The target is V-type ATP synthase subunit E from Angelakisella massiliensis.

Target sequence: MNDINAILRKIDEDAKESAAAILKAGEENRDKILADYRAQAEKERQAILDSAKAQCEAMALRAASQAGIEERNKKLQTRRAAIDAAFAGAMKKLCGLSDEQKVALFTHLAVENITGDAELILNPADRASIGTALVAAIEKKLAAQSGRSPLAGAAVAVVEKTLGVRGAGPHVTLSKETGSFAGGFRLREGNVETNCTFEVLVSGAKEELEPEVSRILFENA

Starting nanobody, numbered sequentially along the chain: QVQLVESGGGSVQAGGSLRLSCAASGNISKFRTMGWFRQGPGKEREGVASITIGGGYKYYTDSVKGRFTISQDNAKNTIYLQMNSLKPEDTAMYFCAGKVPVRISGGIIVWKEYWGRGTQVTVSS

Folding the sequences together gives this model.
């Protein structure tokens, strides 16, 4: 009764132990590579976002100080125009990002928002210039988060075959569809789309800096 | 996940009326904004009307102002689009959508948009 089950359990346990050792070695290499990528990407991401946010804040403060000259309700109209001009400047800076900076920023945003298999939708220019590179970067970061190292692919493939485990985590594909937004992207997961376009990112900054701007949030559809 | 299901589409003669319904499988108060979009043959999807949930502020694209009315029924988790004085140009697949702002790392706000499958509206001359 029990000798056959014990033999089968030992064979299974030995296979699992060997697979675990291979996975652990791959995870250690992945962790080093991931730390380097995270440091680089976070530094670049944070610098871009801090600069855009600081510029919006500085321009809003300057617009508010100039309102001291304006009388009556015309102050509000002038202040809103200056705030709109500041956010147009932030949009222009975002659209002026290099291809490398766009890939770094969009990869971070996409990985933070993907919950399942998704299609990536870009505007026509970005699709042509960075679409393939961006998908590759997102896939690489998703694979790293799922414990799969690109450097240990052969070893991981052996473990997956031995244990019957397929590659984990969501995947992204480049949509043939494009959008008419100025920059950023959309992620489509079935009937749910996550809108990470520059228009949305800038309008979110407006909302944090000016409570009265919240009444016009829907204008950034 | 919340599902949005449109109903009320169909065929109608020019000058006629239709009322579209969009039932949500969950509480629509989670959305900041809900609304209707449409896509005609070979055209890009365009916004038609929207309503801020809770605040009741309504927006209409210029081509439908005065003819279409958006409304909500929170008890039924449903929004409606009353379409009057329909024109052949209004022929399109009509989609219901709801938008939720999501804050991610770095204080960045993105929008999560939920879409229905659409309901066909055909207006014959």
């Amino acid at each position: 009764m029990n000798d056959i089950n014990a033999i089968l359990r030992k064979i299974d346990e030995d296979a699992k132990e060997s697979a675990a050792a291979i996975l652990k070695a791959g995870e250690e290499n992945r962790d080093k590579i991931l730390a380097d990528y995270r440091a680089q990407a976070e530094k670049e991401r944070q610098a871009i976002l801090d600069s855009a946010k600081a510029q919006c804040e500085a321009m809003a403060l300057r617009a508010a100080s100039q309102a001291g000259i304006e009388e009556r309700n015309k102050k509000l109209q002038t202040r809103r125009a200056a705030i709109d001009a500041a956010f147009a400047g932030a949009m222009k800076k975002l659209c002026g990002l290099s291809d490398e900076q766009k890939v770094a920023l969009f990869t971070h945003l996409a990985v933070e928002n993907i919950t399942g298999d998704a299609e990536l939708i870009l505007n026509p220019a970005d699709r042509a210039s960075i679409g393939t590179a961006l998908v590759a970067a997102i896939e690489k970061k998703l694979a790293a988060q799922s414990g799969r190292s690109p450097l240990a692919g052969a070893a991981v493939a052996v473990v997956e075959k031995t244990l019957g485990v397929r590659g984990a985590g969501p995947h992204v594909t480049l949509s043939k569809e494009t959008g008419s937004f100025a920059g950023g992207f959309r992620l489509r997961e079935g009937n749910v789309e996550t809108n990470c376009t520059f228009e949305v990112l800038v309008s979110g900054a407006k909302e944090e800096l000016e409570p009265e701007v919240s009444r016009i949030l829907f204008e950034n559809a | 996940q919340v599902q949005l299901v449109e109903s009320g589409g169909g065929s109608v003669q020019a000058g006629g009326s239709l009322r579209l319904s969009c039932a949500a499988s969950g509480n629509i108060s989670k959305f900041r904004t809900m609304g209707w979009f449409r896509q005609g043959p070979g055209k890009e999807r365009e916004g038609v009307a929207s309503i801020t949930i809770g605040g009741g502020y309504k927006y209409y694209t210029d081509s439908v102002k005065g003819r279409f009315t958006i409304s909500q029924d929170n008890a039924k988790n449903t929004i409606y689009l009353q379409m009057n004085s329909l024109k052949p140009e209004d022929t399109a697949m009509y989609f219901c959508a709801g938008k939720v702002p999501v804050r991610i790392s770095g204080g960045i706000i993105v929008w999560k948009e939920y879409w229905g499958r659409g309901t066909q509206v055909t207006v014959s001359s």

Every structure and binding outcome here is a computer prediction, and none is measured.

Problem: What does V110R, in the binder's CDR3 loop, do to the starting design?

Solution: It is predicted to be very harmful. Binder V110 rests against target C196, whereas the arginine variant cannot be placed on the target with any confidence. A long, charged side chain probably fits poorly where the compact valine sits. The starting design remains the incumbent, the best so far.

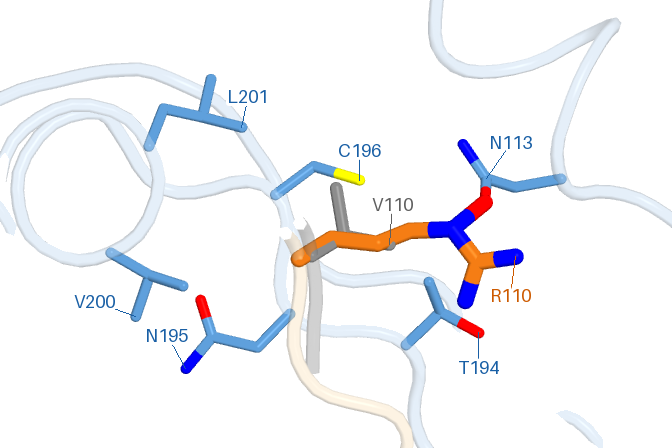
V110R is shown with the old side chain in gray, the new one in orange, and target residues including T194, C196 and V200 in blue. Here and below, any dashes link polar atoms that lie close in one sampled model; the text counts only contacts that most of the models share.

Problem: How does the neighboring CDR3 edit I109L fare?

Solution: It is predicted to be harmless, with no real gain, so the incumbent stays. Both isoleucine and leucine lie against target G204. Glycine has no side chain and leaves a shallow patch on its helix, which either hydrophobic residue seems able to cover.

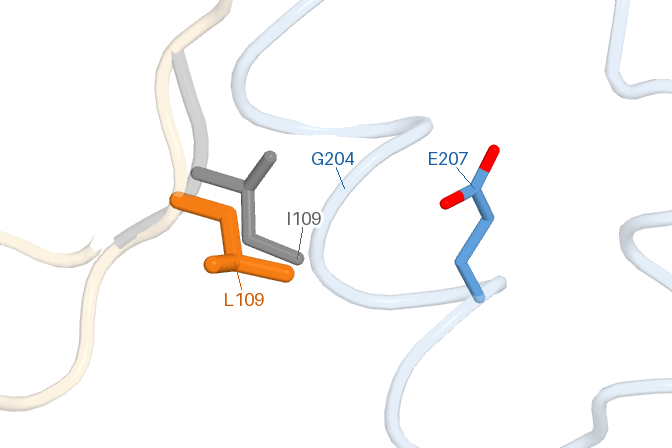
I109L is shown beside target G204 and E207.

Problem: What happens with I104G+G106S+I109L, all in CDR3?

Solution: The combination is predicted to be helpful and becomes the incumbent. Binder G106 has no steady contact, but serine there meets target H108 and hydrogen-bonds to E112 through both backbone and side chain. Binder G104 only grazes E112, where isoleucine was packed, and binder L109 now sits loosely near target V200, L201 and G204.

Elsewhere, binder S105 loses its hydrogen bond to target H108, binder K112 leaves target V192, and binder W115 loses part of its backbone bonding to target N191. The new bonds to E112 plausibly outweigh these losses, though no edit can be credited alone.

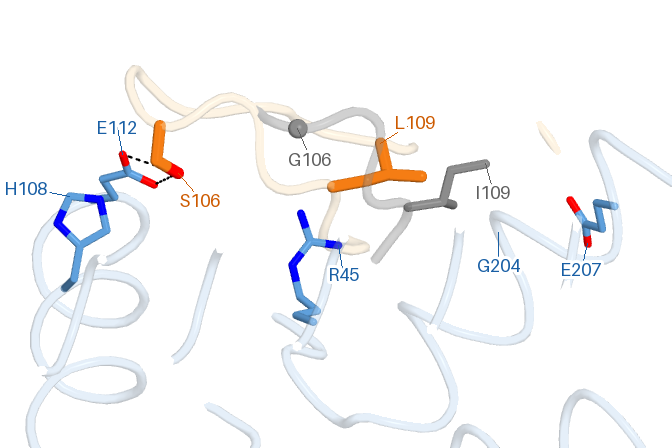
I109L and G106S are shown with target residues including H108, E112 and G204.

Problem: How does S105N+V110Y, also in CDR3, compare with this incumbent?

Solution: The variant is predicted to be very harmful and is dropped. Binder N105 keeps the backbone hydrogen bond to target E112 but lacks serine's side-chain bond, and binder S106 slips off target H108. The tyrosine retains target C196, adds packing against N113 and T194, and hydrogen-bonds to N113. Binder K112 and W115 also gain contacts, with target T194 and E193 respectively.

Added contacts evidently need not improve a design. Taken with V110R, this suggests that position 110 dislikes large side chains, although S105N may share the blame.

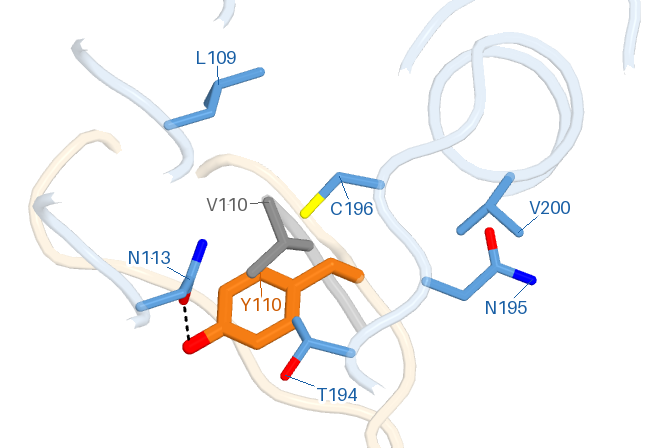
V110Y is shown among target residues including N113, T194 and C196.

Problem: What follows from S105A+L109I, which returns CDR3 position 109 to isoleucine?

Solution: This pair is predicted to be helpful, and both edits are carried forward. Binder A105 keeps the backbone hydrogen bond to target E112, so the bond made by serine's hydroxyl appears dispensable. Binder I109, like the leucine before it, only brushes target V200 and L201. The binder shifts, bringing its V110 against target T194 and taking its S106 off target H108. The gain may come from this reseating, but the contacts do not settle it.

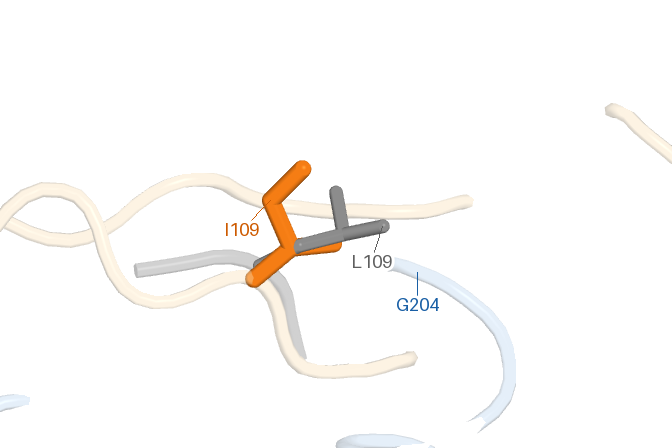
L109I is shown next to target G204.

Problem: What is the effect of K99L, near the start of CDR3?

Solution: The edit is predicted to be harmless, and the incumbent stands. Binder K99 leans on target F218, while leucine makes only a glancing contact with L217 as the pose moves. Neither the positive charge nor the lysine's packing seems essential.

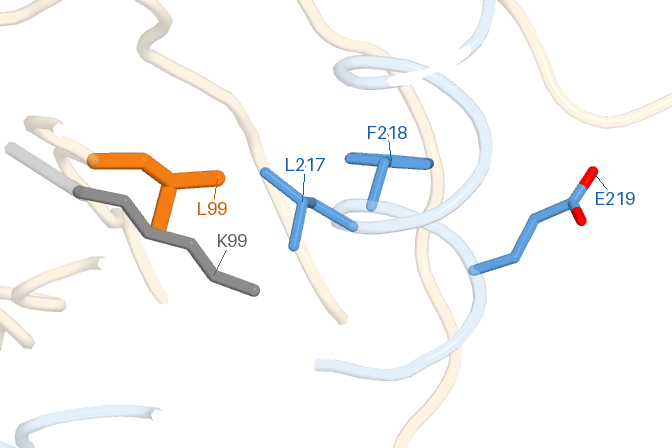
K99L is shown with target L217, F218 and E219.

Problem: How does the design respond to E113M, late in CDR3?

Solution: It is predicted to be harmful and is not kept. Binder E113 pairs its backbone with target E193, forms a salt bridge with R186, and both hydrogen-bonds to and rests against N195. Methionine preserves only the backbone pairing. It removes the close approach of like charges at E193, and binder K112 gains a hydrogen bond to the backbone of target N113, but the carboxylate's partners appear to be worth more.

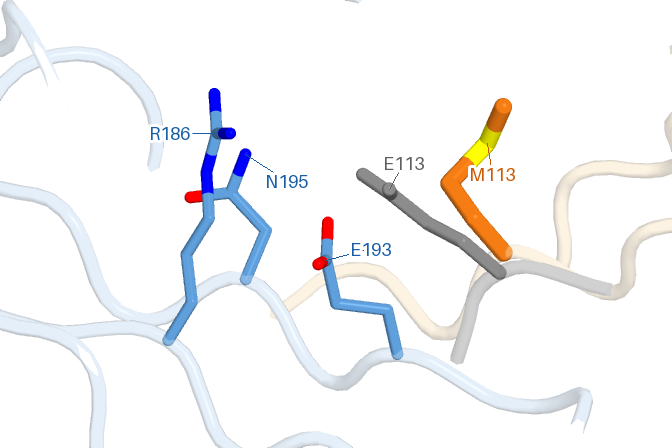
E113M is shown facing target R186, E193 and N195.

Problem: What comes of W111Q, which trades a CDR3 aromatic ring for an amide?

Solution: This edit is predicted to be helpful and joins the incumbent. Glutamine keeps both the backbone pairing with target N195 and the packing against V200, while neighboring binder K112 settles onto target T194. The large ring is apparently unnecessary, and a slimmer side chain may let this stretch lie more comfortably along the target's strand.

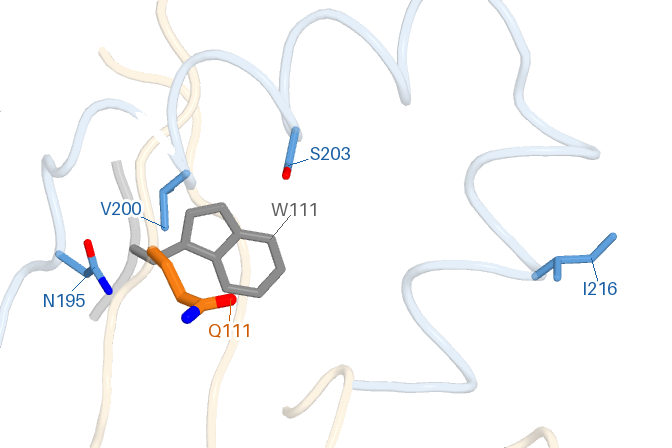
W111Q is shown with target N195, V200, S203 and I216.

Problem: Where does the CDR3 combination I108L+K112S+E113W lead?

Solution: It is predicted to be very harmful, leaving the incumbent in place. Binder I108 nestles against target L49 and L109, but leucine keeps only the latter. Binder K112 hydrogen-bonds to target T194 and the N113 backbone, whereas the short serine merely skims the strand. Tryptophan keeps the backbone pairing with target E193 and lies against it, but gives up R186 and N195.

The pose shifts too, and binder W115 loses its contact with target E193. Given E113M, losing the glutamate probably explains part of the damage.

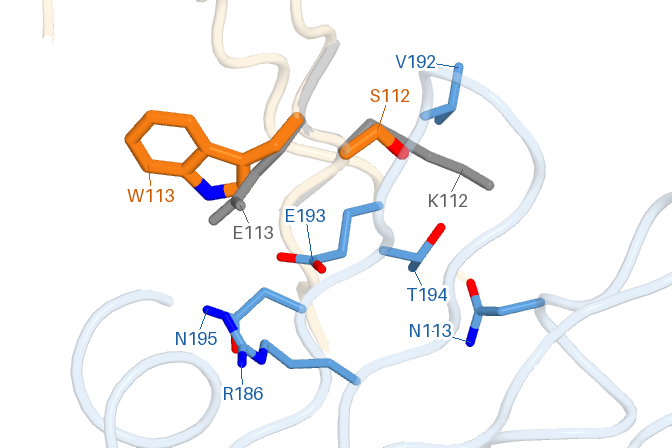
E113W and K112S are shown with target residues including R186, E193, T194 and N195.

Problem: What does G107Y+Y114V, in the middle and at the end of CDR3, bring?

Solution: The variant is predicted to be harmless but is not adopted. Binder G107 is only marginally in touch with target E208, and tyrosine there finds no stable partner. Binder Y114 rests on target V192, a contact that valine largely gives up. That packing seems to contribute little, unless the edits offset each other.

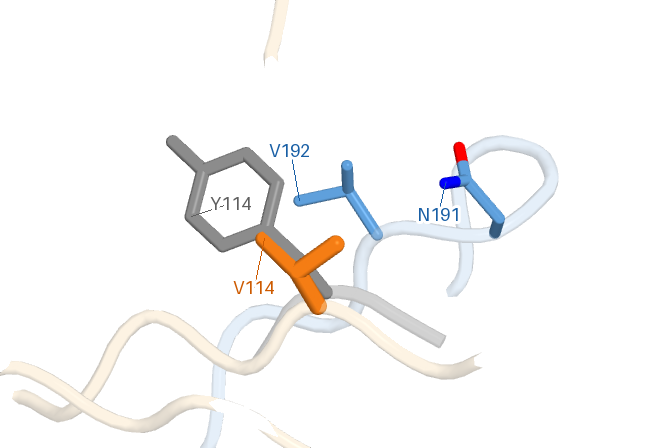
Y114V is shown beside target N191 and V192.

Problem: How does S50D+V110A, spanning CDR2 and CDR3, turn out?

Solution: The prediction is that it is harmless, and the incumbent is unchanged. Binder S50 has a faint contact with target A221, which aspartate loses. Binder V110 fits against target N113, T194 and C196, while alanine touches them only lightly, and binder K112 stops packing against T194. Position 110 appears to tolerate shrinking much better than a large increase in size.

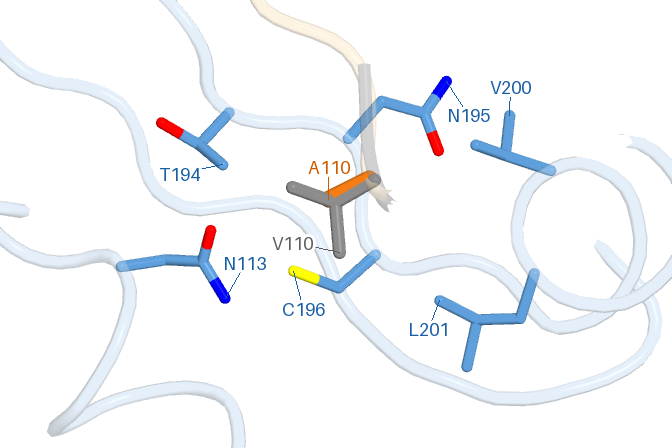
V110A is shown among target residues including N113, T194 and C196.

Problem: What if CDR3 takes the edit A105Q?

Solution: It is predicted to be harmless, and alanine stays. Both residues make the same backbone hydrogen bond to target E112. A contact made through the main chain can survive a change of side chain, which likely explains the tolerance.

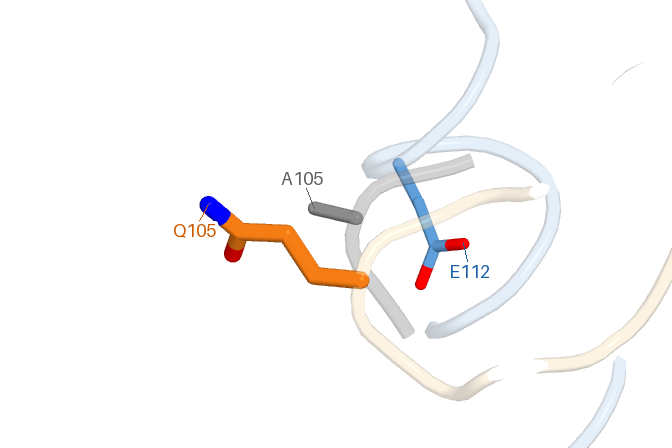
A105Q is shown next to target E112.

Problem: What is the result of R32L+Y59V+I109D, with an edit in each CDR?

Solution: Together they are predicted to be harmful, and none is retained. Leucine removes the salt bridge from binder R32 to target E207, and valine loses the slight contact of binder Y59 with target N220. Aspartate gives up isoleucine's packing against target G204 and puts a negative charge near E208. Both charge changes look unsuited to this acidic stretch of helix, though their shares cannot be separated.

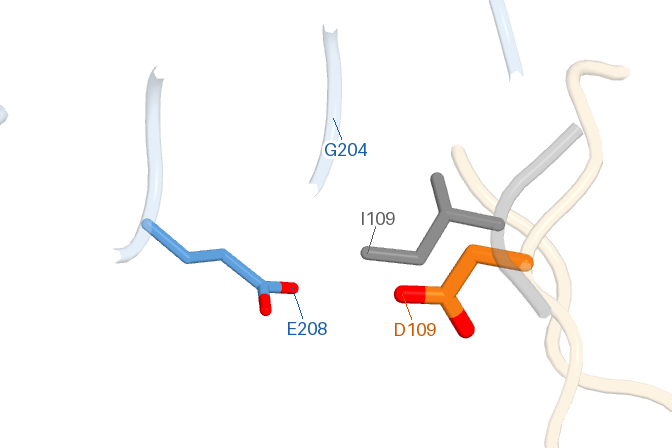
I109D is shown with target G204 and E208.

Problem: How about R32N+S50A+I109Y, again spread across the CDRs?

Solution: This variant is predicted to be harmful, so the incumbent holds. Binder N32 reaches target E207 with a hydrogen bond in place of the salt bridge, and binder R103 loses its salt bridge to target E208. The tyrosine still covers target G204, while binder A50 and Y59 gain packing against target F218 and R215 respectively. The added packing apparently cannot make up for the lost charge pairs, though the tyrosine's bulk may also matter.

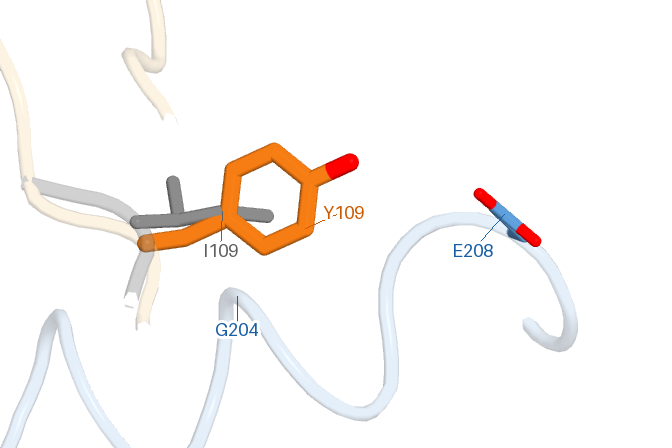
I109Y is shown beside target G204 and E208.

Problem: What does Y57S do in CDR2?

Solution: It is predicted to be harmless, without displacing the incumbent. Binder Y57 lies against target E219, whereas serine makes no lasting contact, and binder V110 also eases away from target T194. The ring's contact seems to be a minor one.

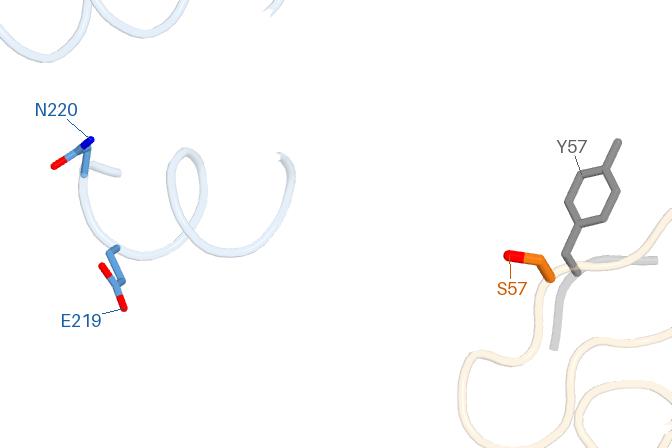
Y57S is shown with target E219 and N220.

Problem: How does Y57L+V110I, in CDR2 and CDR3, compare?

Solution: The pair is predicted to be harmless and is not carried forward. Leucine, like serine, loses the contact with target E219. Isoleucine keeps valine's packing against target N113 and C196 but not T194, which suggests that a modest hydrophobic enlargement still fits at position 110.

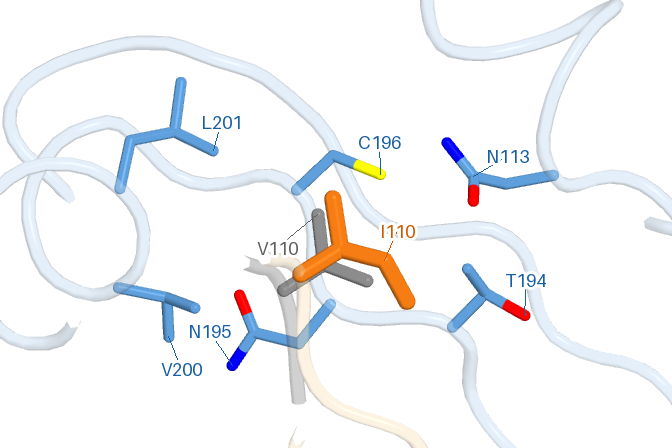
V110I is shown among target residues including N113, T194 and C196.

Problem: What happens with T33P in CDR1?

Solution: The edit is predicted to be harmful, and threonine stays. Either residue only grazes target F218, so the direct contact does not explain the outcome. Farther away, binder V110 loses its packing against target T194, as does binder W115 against target E193. Proline restricts the backbone and lacks an amide hydrogen, so it may disturb how CDR1 supports the rest of the binding surface.

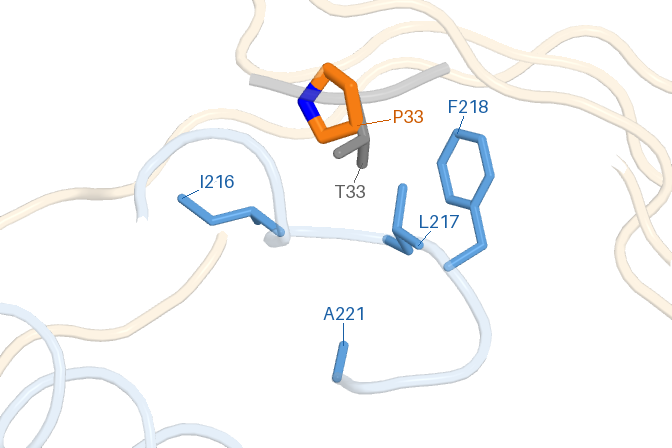
T33P is shown with target I216, L217, F218 and A221.

The best design overall carries I104G+S105A+G106S+W111Q, with position 109 back at its original isoleucine. It is predicted to be far better than the start, and its interface is modelled with confidence.

Final sequence: QVQLVESGGGSVQAGGSLRLSCAASGNISKFRTMGWFRQGPGKEREGVASITIGGGYKYYTDSVKGRFTISQDNAKNTIYLQMNSLKPEDTAMYFCAGKVPVRGASGIIVQKEYWGRGTQVTVSS

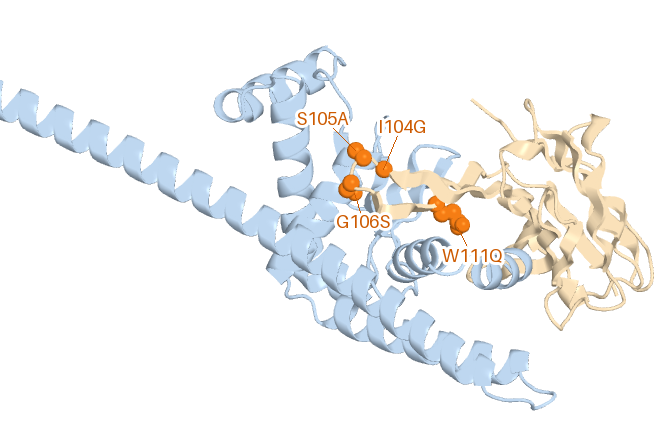
The whole final complex is shown with the target in pale blue, the binder in pale orange, and side chains that differ from the start as orange spheres.

The predictions favor a binder that runs along the target's strand, pairing the backbones of binder Q111, E113 and framework W115 with target N195, E193 and N191. Within this stretch they prefer glutamine to tryptophan at 111, and glutamate at 113, where it reaches target R186 and N195. Binder K112 adds hydrogen bonds to target N113 and T194, although its value is never isolated.

Just before that stretch, the favored side chains are aliphatic: binder I108 against target L49 and L109, isoleucine or leucine at binder 109 over target G204, and valine, alanine or isoleucine at binder 110 beside target C196. Target E112 is held by binder S106 and the backbone of position 105, where alanine and glutamine serve about equally. Arginines at binder 32 and 103 complement the acidic target E207 and E208.

Binder positions 57 and 99 appear forgiving, as do 50, 107 and 114 in the harmless pairs tried. The predictions argue against arginine at 110, replacing the glutamate at 113, and proline at 33. Less certainly, because these edits come in combinations, they also disfavor tyrosine at 110, aspartate at 109 and the loss of R32.